Target, 8-oxo-dGTP diphosphatase from Candidatus Pelagibacterales (possibly one domain of the protein): MKIIYVSSCLLKKSNKVLITSRPKGKFLSGFWELPGGKLFNNESFEDCAVRELYEEIGVNINKTDLKNIDLITHRYKKNIIVMMIYLVEYWSGKIKLKEKQQLNWINAKQTKQFNFLPGSQMVFDRIYENYYKFFK

Starting binder, a 120-residue nanobody (VHH): QVQLQESGGGLVQPGGSLRLSCTASESLSSINLMGWYRQISGKERELVARIWIKLDYIDYSDSVKGRFTITRDNTKNTVYLQMNSLKRGDTAVYYCNARFRRNGKLQEIWGQGTQVTVSS

Predicted starting complex, target first:
Amino acid sequence: MKIIYVSSCLLKKSNKVLITSRPKGKFLSGFWELPGGKLFNNESFEDCAVRELYEEIGVNINKTDLKNIDLITHRYKKNIIVMMIYLVEYWSGKIKLKEKQQLNWINAKQTKQFNFLPGSQMVFDRIYENYYKFFK
Amino acid sequence: QVQLQESGGGLVQPGGSLRLSCTASESLSSINLMGWYRQISGKERELVARIWIKLDYIDYSDSVKGRFTITRDNTKNTVYLQMNSLKRGDTAVYYCNARFRRNGKLQEIWGQGTQVTVSS
């Protein structure tokens, strides 16, 4: 059994958050997720969040602008997944899709229109219960 | 169009068991997400259990964890919900749900529902 550490980010603009698709033709194409990824060895959750946002969508984030809003743990096969969830309201740089993925900005009601990967679905399930704070 | 056929509901005593079945009209391999929702009288439809088919990842609502088990049989295009240690609060209409892509578009379908009644 391994523990896999993940940073996952809710980039918020007004009452919407950013989601990205799995690239066309890849395993699980047609699913959507929050930007983020697994920690490298010797990487903090915050460093991972900053790195993944730059790598995936080309934006620069100061670590002091990362707001930890949740910690989600779940089991997948033989692994325990530990996901640190960050709210991000400020960034610099222009959002650029660096792979053949799609991008959408969605509000709370629109979350039901997408198939999310399990980790991202858990985030939206929790936010939906408290959506007033995030989607107002 | 994909169709879902539910079965297995009924009347059961508290502490009893039931097994619901949901058969899809096509291969489960073409379905992204499948699961069970329920509507308790006077309440909104709520998640019971769901499975990401290609990942074999299963998620249960907290109210049924440890008592209900979702499984599947790919050869019969069927998803099952084994409901053990049933409580009066589990009384509801249970709906099968499937989500899949057709021609690049997300489709969602629901079964007709099957009544589960837990009563002494």

The site on the target comprised a loop from Phe27 to Phe31, a strand and adjoining loop from His74 to Lys77, and a stretch of loop and helix from Lys112 to Asp125. The nanobody approached it with all three complementarity-determining regions (CDRs). Numbering is sequential along each chain and follows no antibody scheme. All structures and binding outcomes were computed from predicted complexes, not measured. Each trial mutated the running best, initially the starting binder, and was compared with it.

In trial 1 the change was Trp52Asn/Arg99Gln, and the predicted verdict was strongly destabilizing for binding. In CDR2, Trp52 had rested against target Phe31, Leu117, Pro118 and Gln121 and hydrogen-bonded to the Phe116 backbone. In CDR3, Arg99 had hydrogen-bonded to target Asn115 and the backbone of Lys112 and Phe114. The variant could not be placed reliably on the target and was discarded. Both replacements shortened a well-connected side chain, so neither could be blamed alone.

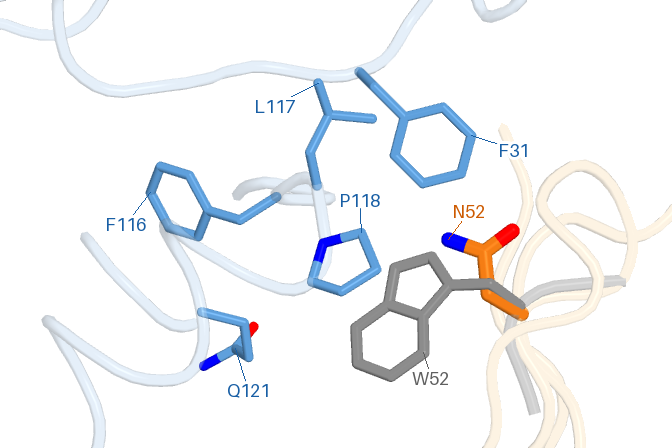
Trp52Asn, laid onto the earlier design's pose beside target Phe31, Phe116, Leu117, Pro118 and Gln121, with the old side chain gray, the new one orange and target residues blue. Throughout, dashed lines are the polar contacts of just the one model drawn; the text counts only contacts that most of the models share.

Trial 2 introduced Leu106Phe, and the binder was predicted to stick to the target about as tightly as before. Leu106, in CDR3, had lain against target Gln113 and Phe114, and the larger ring also reached Lys112 and Asn115. Other contacts shifted, with binder Trp52 losing target Leu117 and binder Arg50 losing target Gln121, so gains and losses may have cancelled. The running best was unchanged.

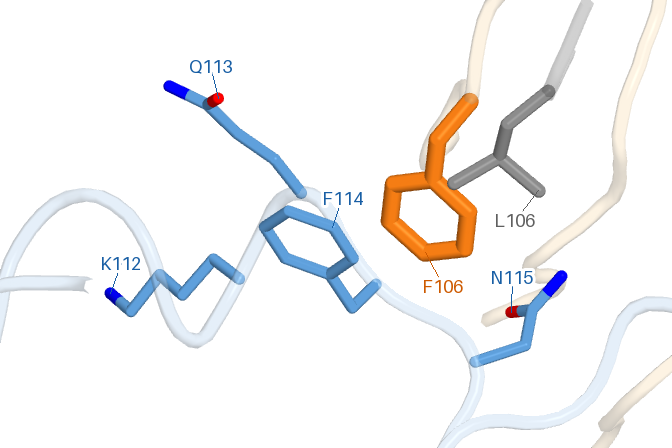
Leu106Phe with target Lys112, Gln113, Phe114 and Asn115.

In trial 3, Tyr57Ser rendered the binder less sticky toward the target in the prediction. The CDR2 tyrosine had hydrogen-bonded to target His74 and nestled among His74, Tyr76, Pro118 and Met122. Serine kept only Pro118 from that group and formed a hydrogen bond to the target's Arg75 backbone. That bond apparently could not replace a ring spanning the strand and the helix, and Tyr57 stayed.

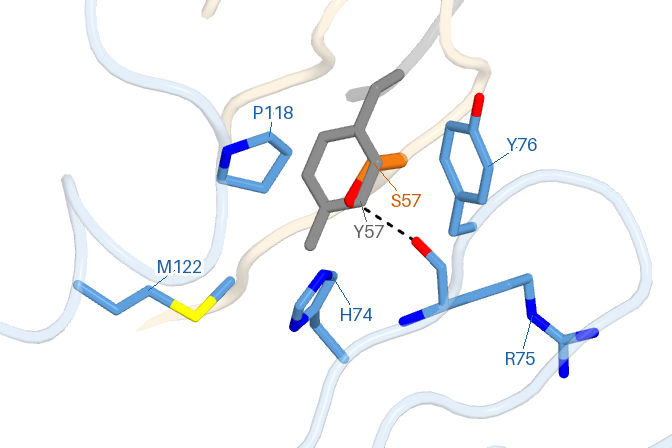
Tyr57Ser with target His74, Arg75, Tyr76, Pro118 and Met122.

The mutation in trial 4 was Asn32His, computed to be neutral for binding. Histidine at this CDR1 position did what asparagine had done, touching target Phe31 and hydrogen-bonding to Asn115. Both side chains can donate and accept hydrogen bonds, which probably made the exchange easy. It was not carried forward.

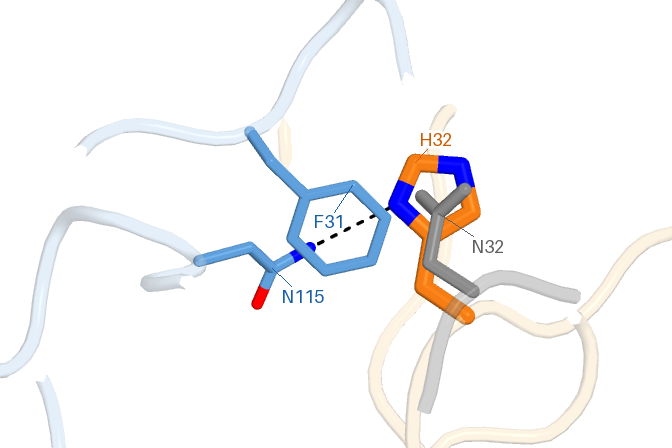
Asn32His with target Phe31 and Asn115.

Arg101Ser, in trial 5, was predicted to make the binder hold the target more tightly. The CDR3 arginine had leaned on target Gly30, whereas serine only grazed Gly30 and Asn115, and binder Leu106 lost its contact with target Phe114. The contacts did not explain the gain. One possibility was that a long, flexible cation with no salt-bridge partner cost more to hold in place than it contributed. This variant became the running best.

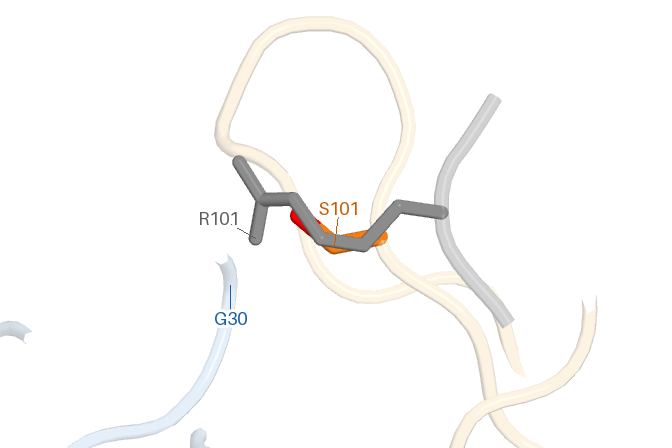
Arg101Ser with target Gly30.

In trial 6, Arg50Ile/Lys54Gln left the modelled binder far less sticky toward the target. Arg50, in CDR2, had formed a salt bridge with target Asp125 and contacted Gln121, while isoleucine found no lasting partner. Lys54 had merely brushed target Phe27 and Leu28, and glutamine engaged Leu28 more closely, with a hydrogen bond to its backbone. Binder Tyr57 also lost its hydrogen bond to target His74. The missing salt bridge was the likelier cause, although the mutations were not separated. Both were dropped.

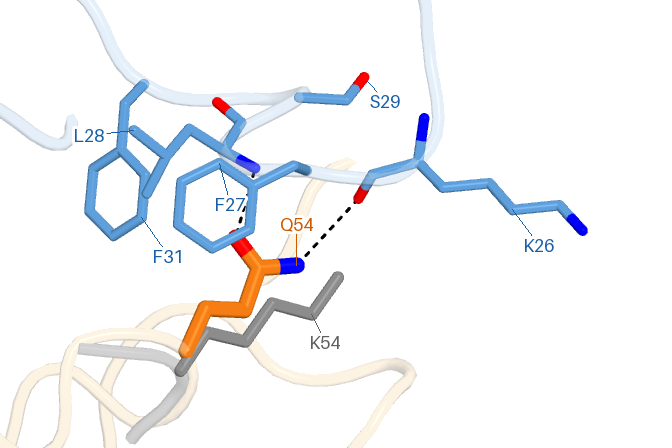
Lys54Gln with target Lys26, Phe27, Leu28, Ser29 and Phe31.

Trial 7 returned to Asn32His, now alongside Ser101, and the predicted verdict was neutral for binding. Both the old and new side chains lay against target Phe31, and binder Arg50 lost its contact with target Gln121. With no new partner, histidine offered no evident advantage, and the running best stood.

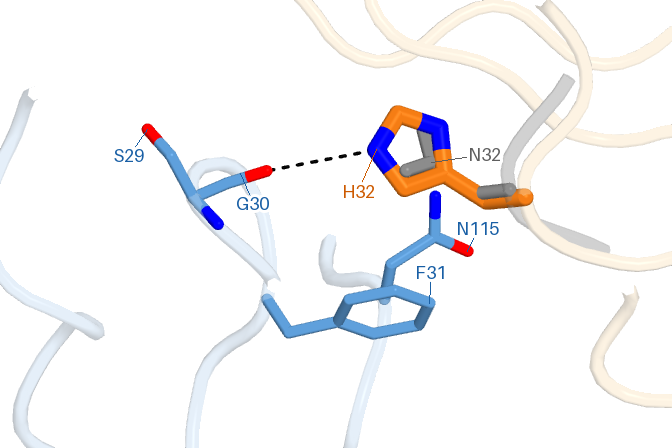
Asn32His with target Ser29, Gly30, Phe31 and Asn115.

Trial 8 combined Trp52Leu/Asp56Met, and the binder was expected to stick much less tightly. No dependable binding arrangement emerged, and the variant was set aside. Asp56, in CDR2, had only skimmed target Tyr76, whereas Trp52 had bridged the target's Phe31 loop and Pro118 helix. Leucine is hydrophobic but lacks the broad face and NH donor of tryptophan, making position 52 the more plausible source of the loss, though Met56 may have contributed.

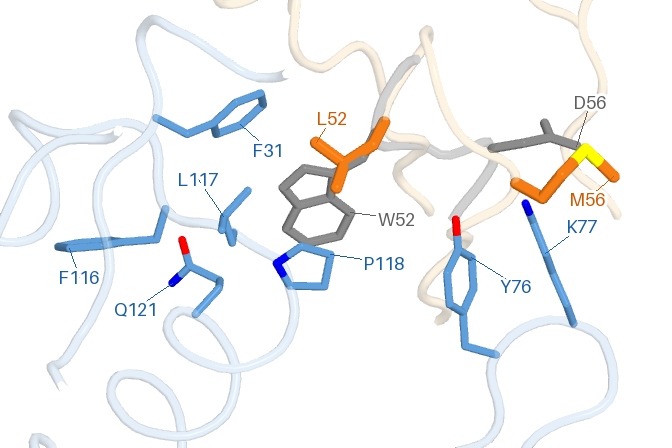
Trp52Leu/Asp56Met, laid onto the earlier design's pose, with target Phe31, Tyr76, Lys77, Phe116, Leu117, Pro118 and Gln121.

In trial 9, Trp52Met/Lys54Val made the binder far less sticky by prediction. The model again failed to settle on a placement. Lys54 had had little contact with target Phe27 and Leu28 to lose, while flexible methionine probably could not reproduce the flat tryptophan surface against target Phe31 and Pro118. The second mutation left that attribution uncertain, and neither was kept.

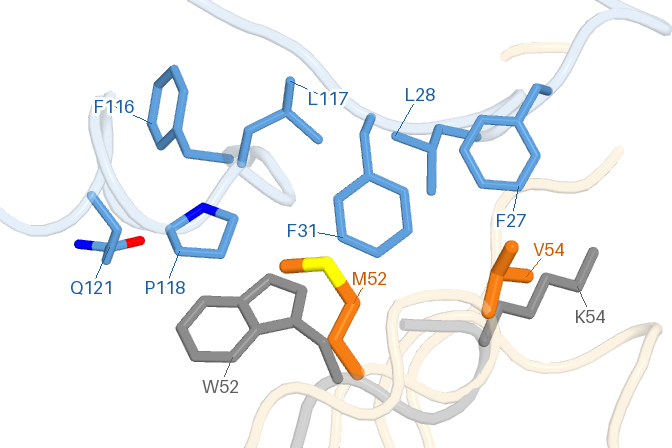
Trp52Met/Lys54Val with target Phe27, Leu28, Phe31, Phe116, Leu117, Pro118 and Gln121.

The change in trial 10 was Trp52Tyr alone, and it was computed to destabilize binding. Tyrosine retained target Phe31 and Pro118 but gave up Leu117, Gln121 and the hydrogen bond to the Phe116 backbone. New contacts from binder Leu33 to target Phe31 and Asn115 did not compensate. The smaller ring seemed to fill only part of the space, with its hydroxyl unable to stand in for the indole NH. Trp52 was retained.

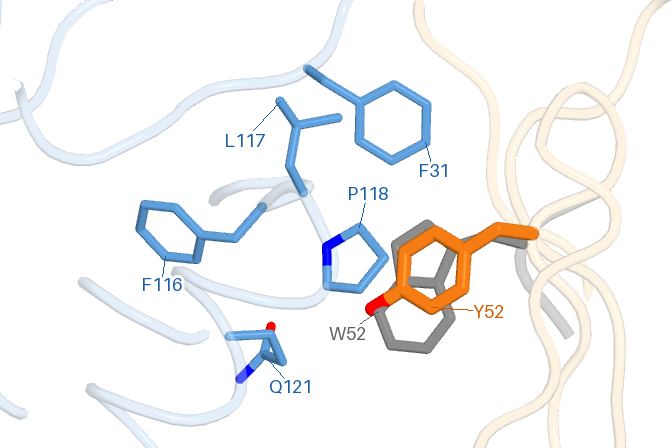
Trp52Tyr with target Phe31, Phe116, Leu117, Pro118 and Gln121.

With Arg99Trp in trial 11, the binder was predicted to grip the target much less tightly. In the running best, Arg99 had hydrogen-bonded to the backbone of target Lys112, and with tryptophan no credible complex was obtained. The loss seemed large for that contact alone, so the rigid, bulky ring may also have crowded the target or disturbed CDR3. Arg99 stayed.

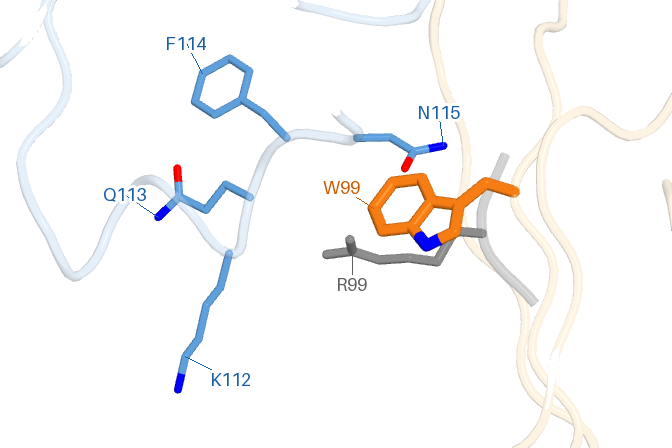
Arg99Trp with target Lys112, Gln113, Phe114 and Asn115.

Trial 12 revisited Leu106Phe, which rendered the Ser101 binder stickier in the model. Leucine had by then touched only target Gln113, and phenylalanine extended to Phe114 and Asn115. Target Asn115 also gained a contact with binder Asn32 and a hydrogen bond to the backbone of binder Phe100, while binder Arg99 lost its bond to target Lys112. The contrast with trial 2 suggested that the mutation's value depended on the rest of CDR3. This variant became the running best.

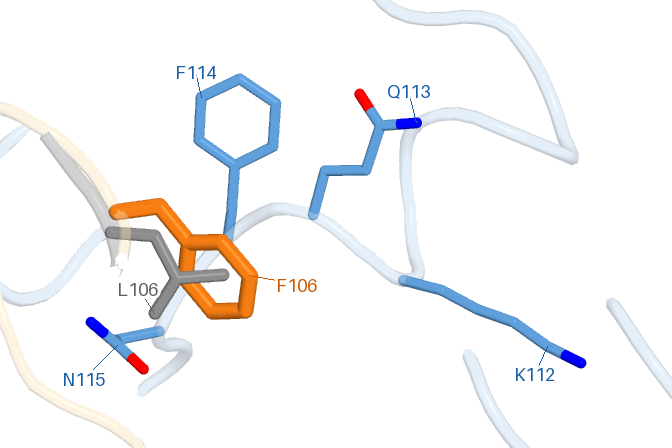
Leu106Phe with target Lys112, Gln113, Phe114 and Asn115.

In trial 13 the change was Phe100Tyr/Phe106Ile, and the predicted verdict was destabilizing. Isoleucine touched the same target residues as Phe106, but Tyr100 lost the backbone hydrogen bond to target Asn115 and made no persistent contact. Binder Arg99 regained bonds to the target's Lys112 and Phe114 backbone without rescuing the result. CDR3 may have shifted, but the responsible mutation could not be identified, and both were discarded.

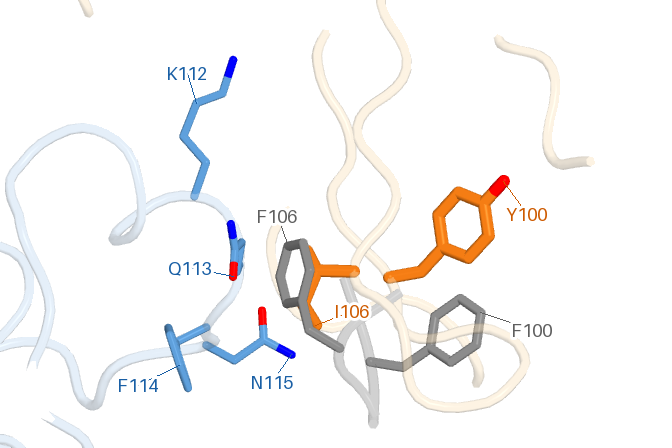
Phe100Tyr/Phe106Ile with target Lys112, Gln113, Phe114 and Asn115.

Trp52Phe, in trial 14, was expected to make the binder stick less tightly. Phenylalanine kept target Pro118 and Gln121 but lost Phe31, Leu117 and the bond to the Phe116 backbone. Like tyrosine, it covered only part of the tryptophan footprint, suggesting that the site needed the size of the fused rings, their NH donor, or both. The running best was unchanged.

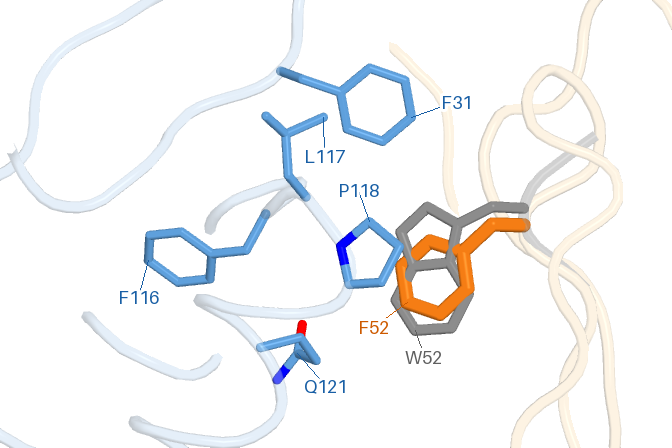
Trp52Phe with target Phe31, Phe116, Leu117, Pro118 and Gln121.

In trial 15, Leu55Ile left the modelled binder no more or less sticky. This CDR2 side chain traded contact with target Tyr76 for Phe27 while keeping Leu28 and Pro118, and its backbone remained hydrogen-bonded to Tyr76. The hydrophobic patch appeared to accept either isomer, and Leu55 stayed.

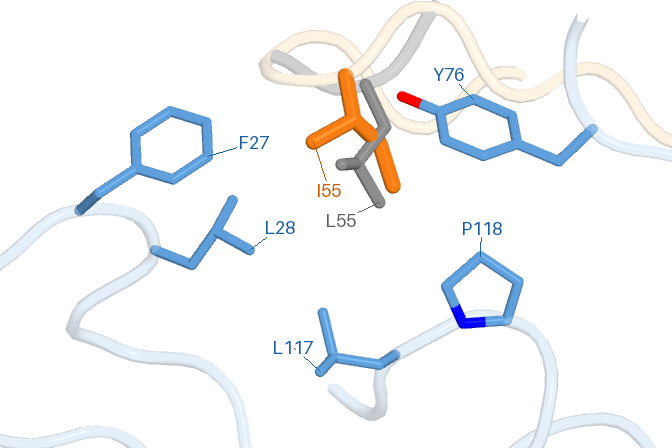
Leu55Ile with target Phe27, Leu28, Tyr76, Leu117 and Pro118.

The mutation in trial 16 was Phe100Glu, with a computed verdict of neutral for binding. The backbone hydrogen bond to target Asn115 gave way to a glancing contact. Tolerance of so different a residue suggested that neither the ring nor that bond was essential. Glutamate was not carried forward.

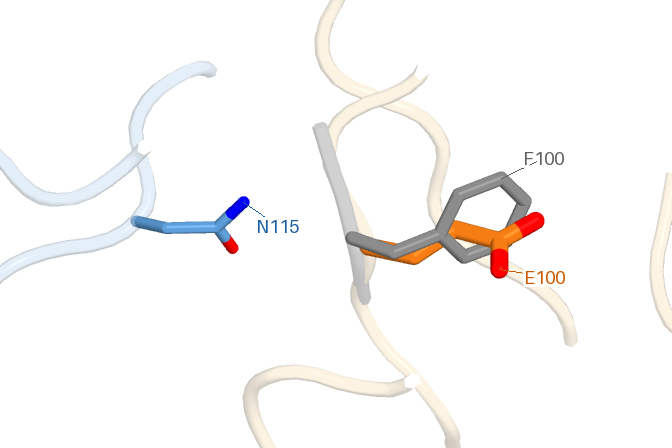
Phe100Glu with target Asn115.

Trial 17 paired Asn32His/Phe100Leu, and the binder was predicted to stick more tightly. His32 kept the asparagine's contacts with target Phe31 and Asn115, reached Gly30 and hydrogen-bonded to the Ser29 backbone. Neighboring binder Leu33 gained target Phe31, and Leu100 preserved the backbone bond to target Asn115. CDR1 thus appeared to sit more closely against the target loop. Histidine alone had been neutral in earlier backgrounds and Leu100 was never tested alone, so the credit went to the pair, which entered the running best.

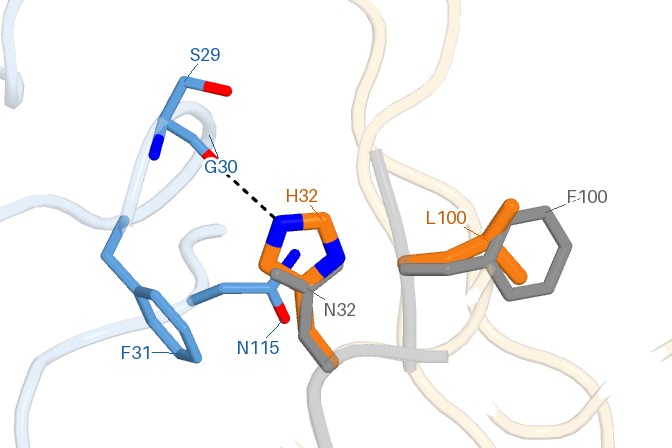
Asn32His/Phe100Leu with target Ser29, Gly30, Phe31 and Asn115.

In trial 18, Phe106Ser left predicted stickiness about the same. Serine still touched target Gln113 and Phe114, hydrogen-bonded to Asn115 and made a main-chain hydrogen bond with the Gln113 backbone. Binder Arg99 bonded to target Lys112 and Asn115, and the backbone of binder Gly104 to target Trp32, while binder His32 lost target Asn115. Polar contacts apparently made up for the missing ring. Phe106 was retained.

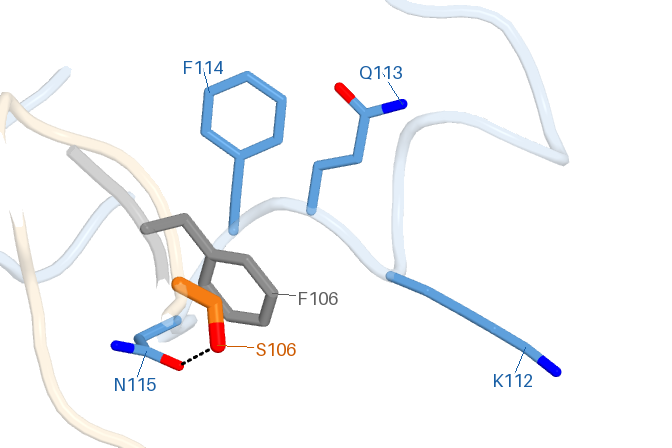
Phe106Ser with target Lys112, Gln113, Phe114 and Asn115.

The best design overall came from trial 17 and carried Asn32His/Phe100Leu/Arg101Ser/Leu106Phe. It had a confidently modelled interface and was predicted to bind far better than the starting binder.

Final binder: QVQLQESGGGLVQPGGSLRLSCTASESLSSIHLMGWYRQISGKERELVARIWIKLDYIDYSDSVKGRFTITRDNTKNTVYLQMNSLKRGDTAVYYCNARLSRNGKFQEIWGQGTQVTVSS

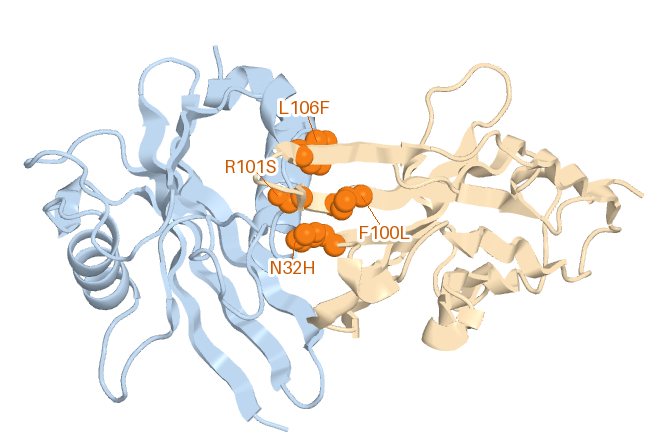
The whole final complex, with the target pale blue, the binder pale orange and side chains that differ from the start shown as orange spheres.

For this target, the predictions favored an intact CDR2 core. Binder position 52 called for tryptophan, spanning target Phe31 and Pro118 and bonding to the Phe116 backbone. Position 57 favored tyrosine between target His74, Tyr76 and Met122, and position 55 accepted leucine or isoleucine near target Leu28 and Pro118. Arginine at position 50, opposite target Asp125, appeared worth keeping, although it was never mutated alone.

The predicted gains came from CDR3 and CDR1: a small serine at position 101 near target Gly30, phenylalanine at 106 along target Gln113 to Asn115, and histidine at 32, against target Ser29 to Phe31, together with leucine at 100. These preferences depended on context, and serine served about as well at 106 in the final background. The predictions argued against smaller side chains at 52, serine at 57, tryptophan in place of Arg99 and, less certainly, loss of the positive charge at 50.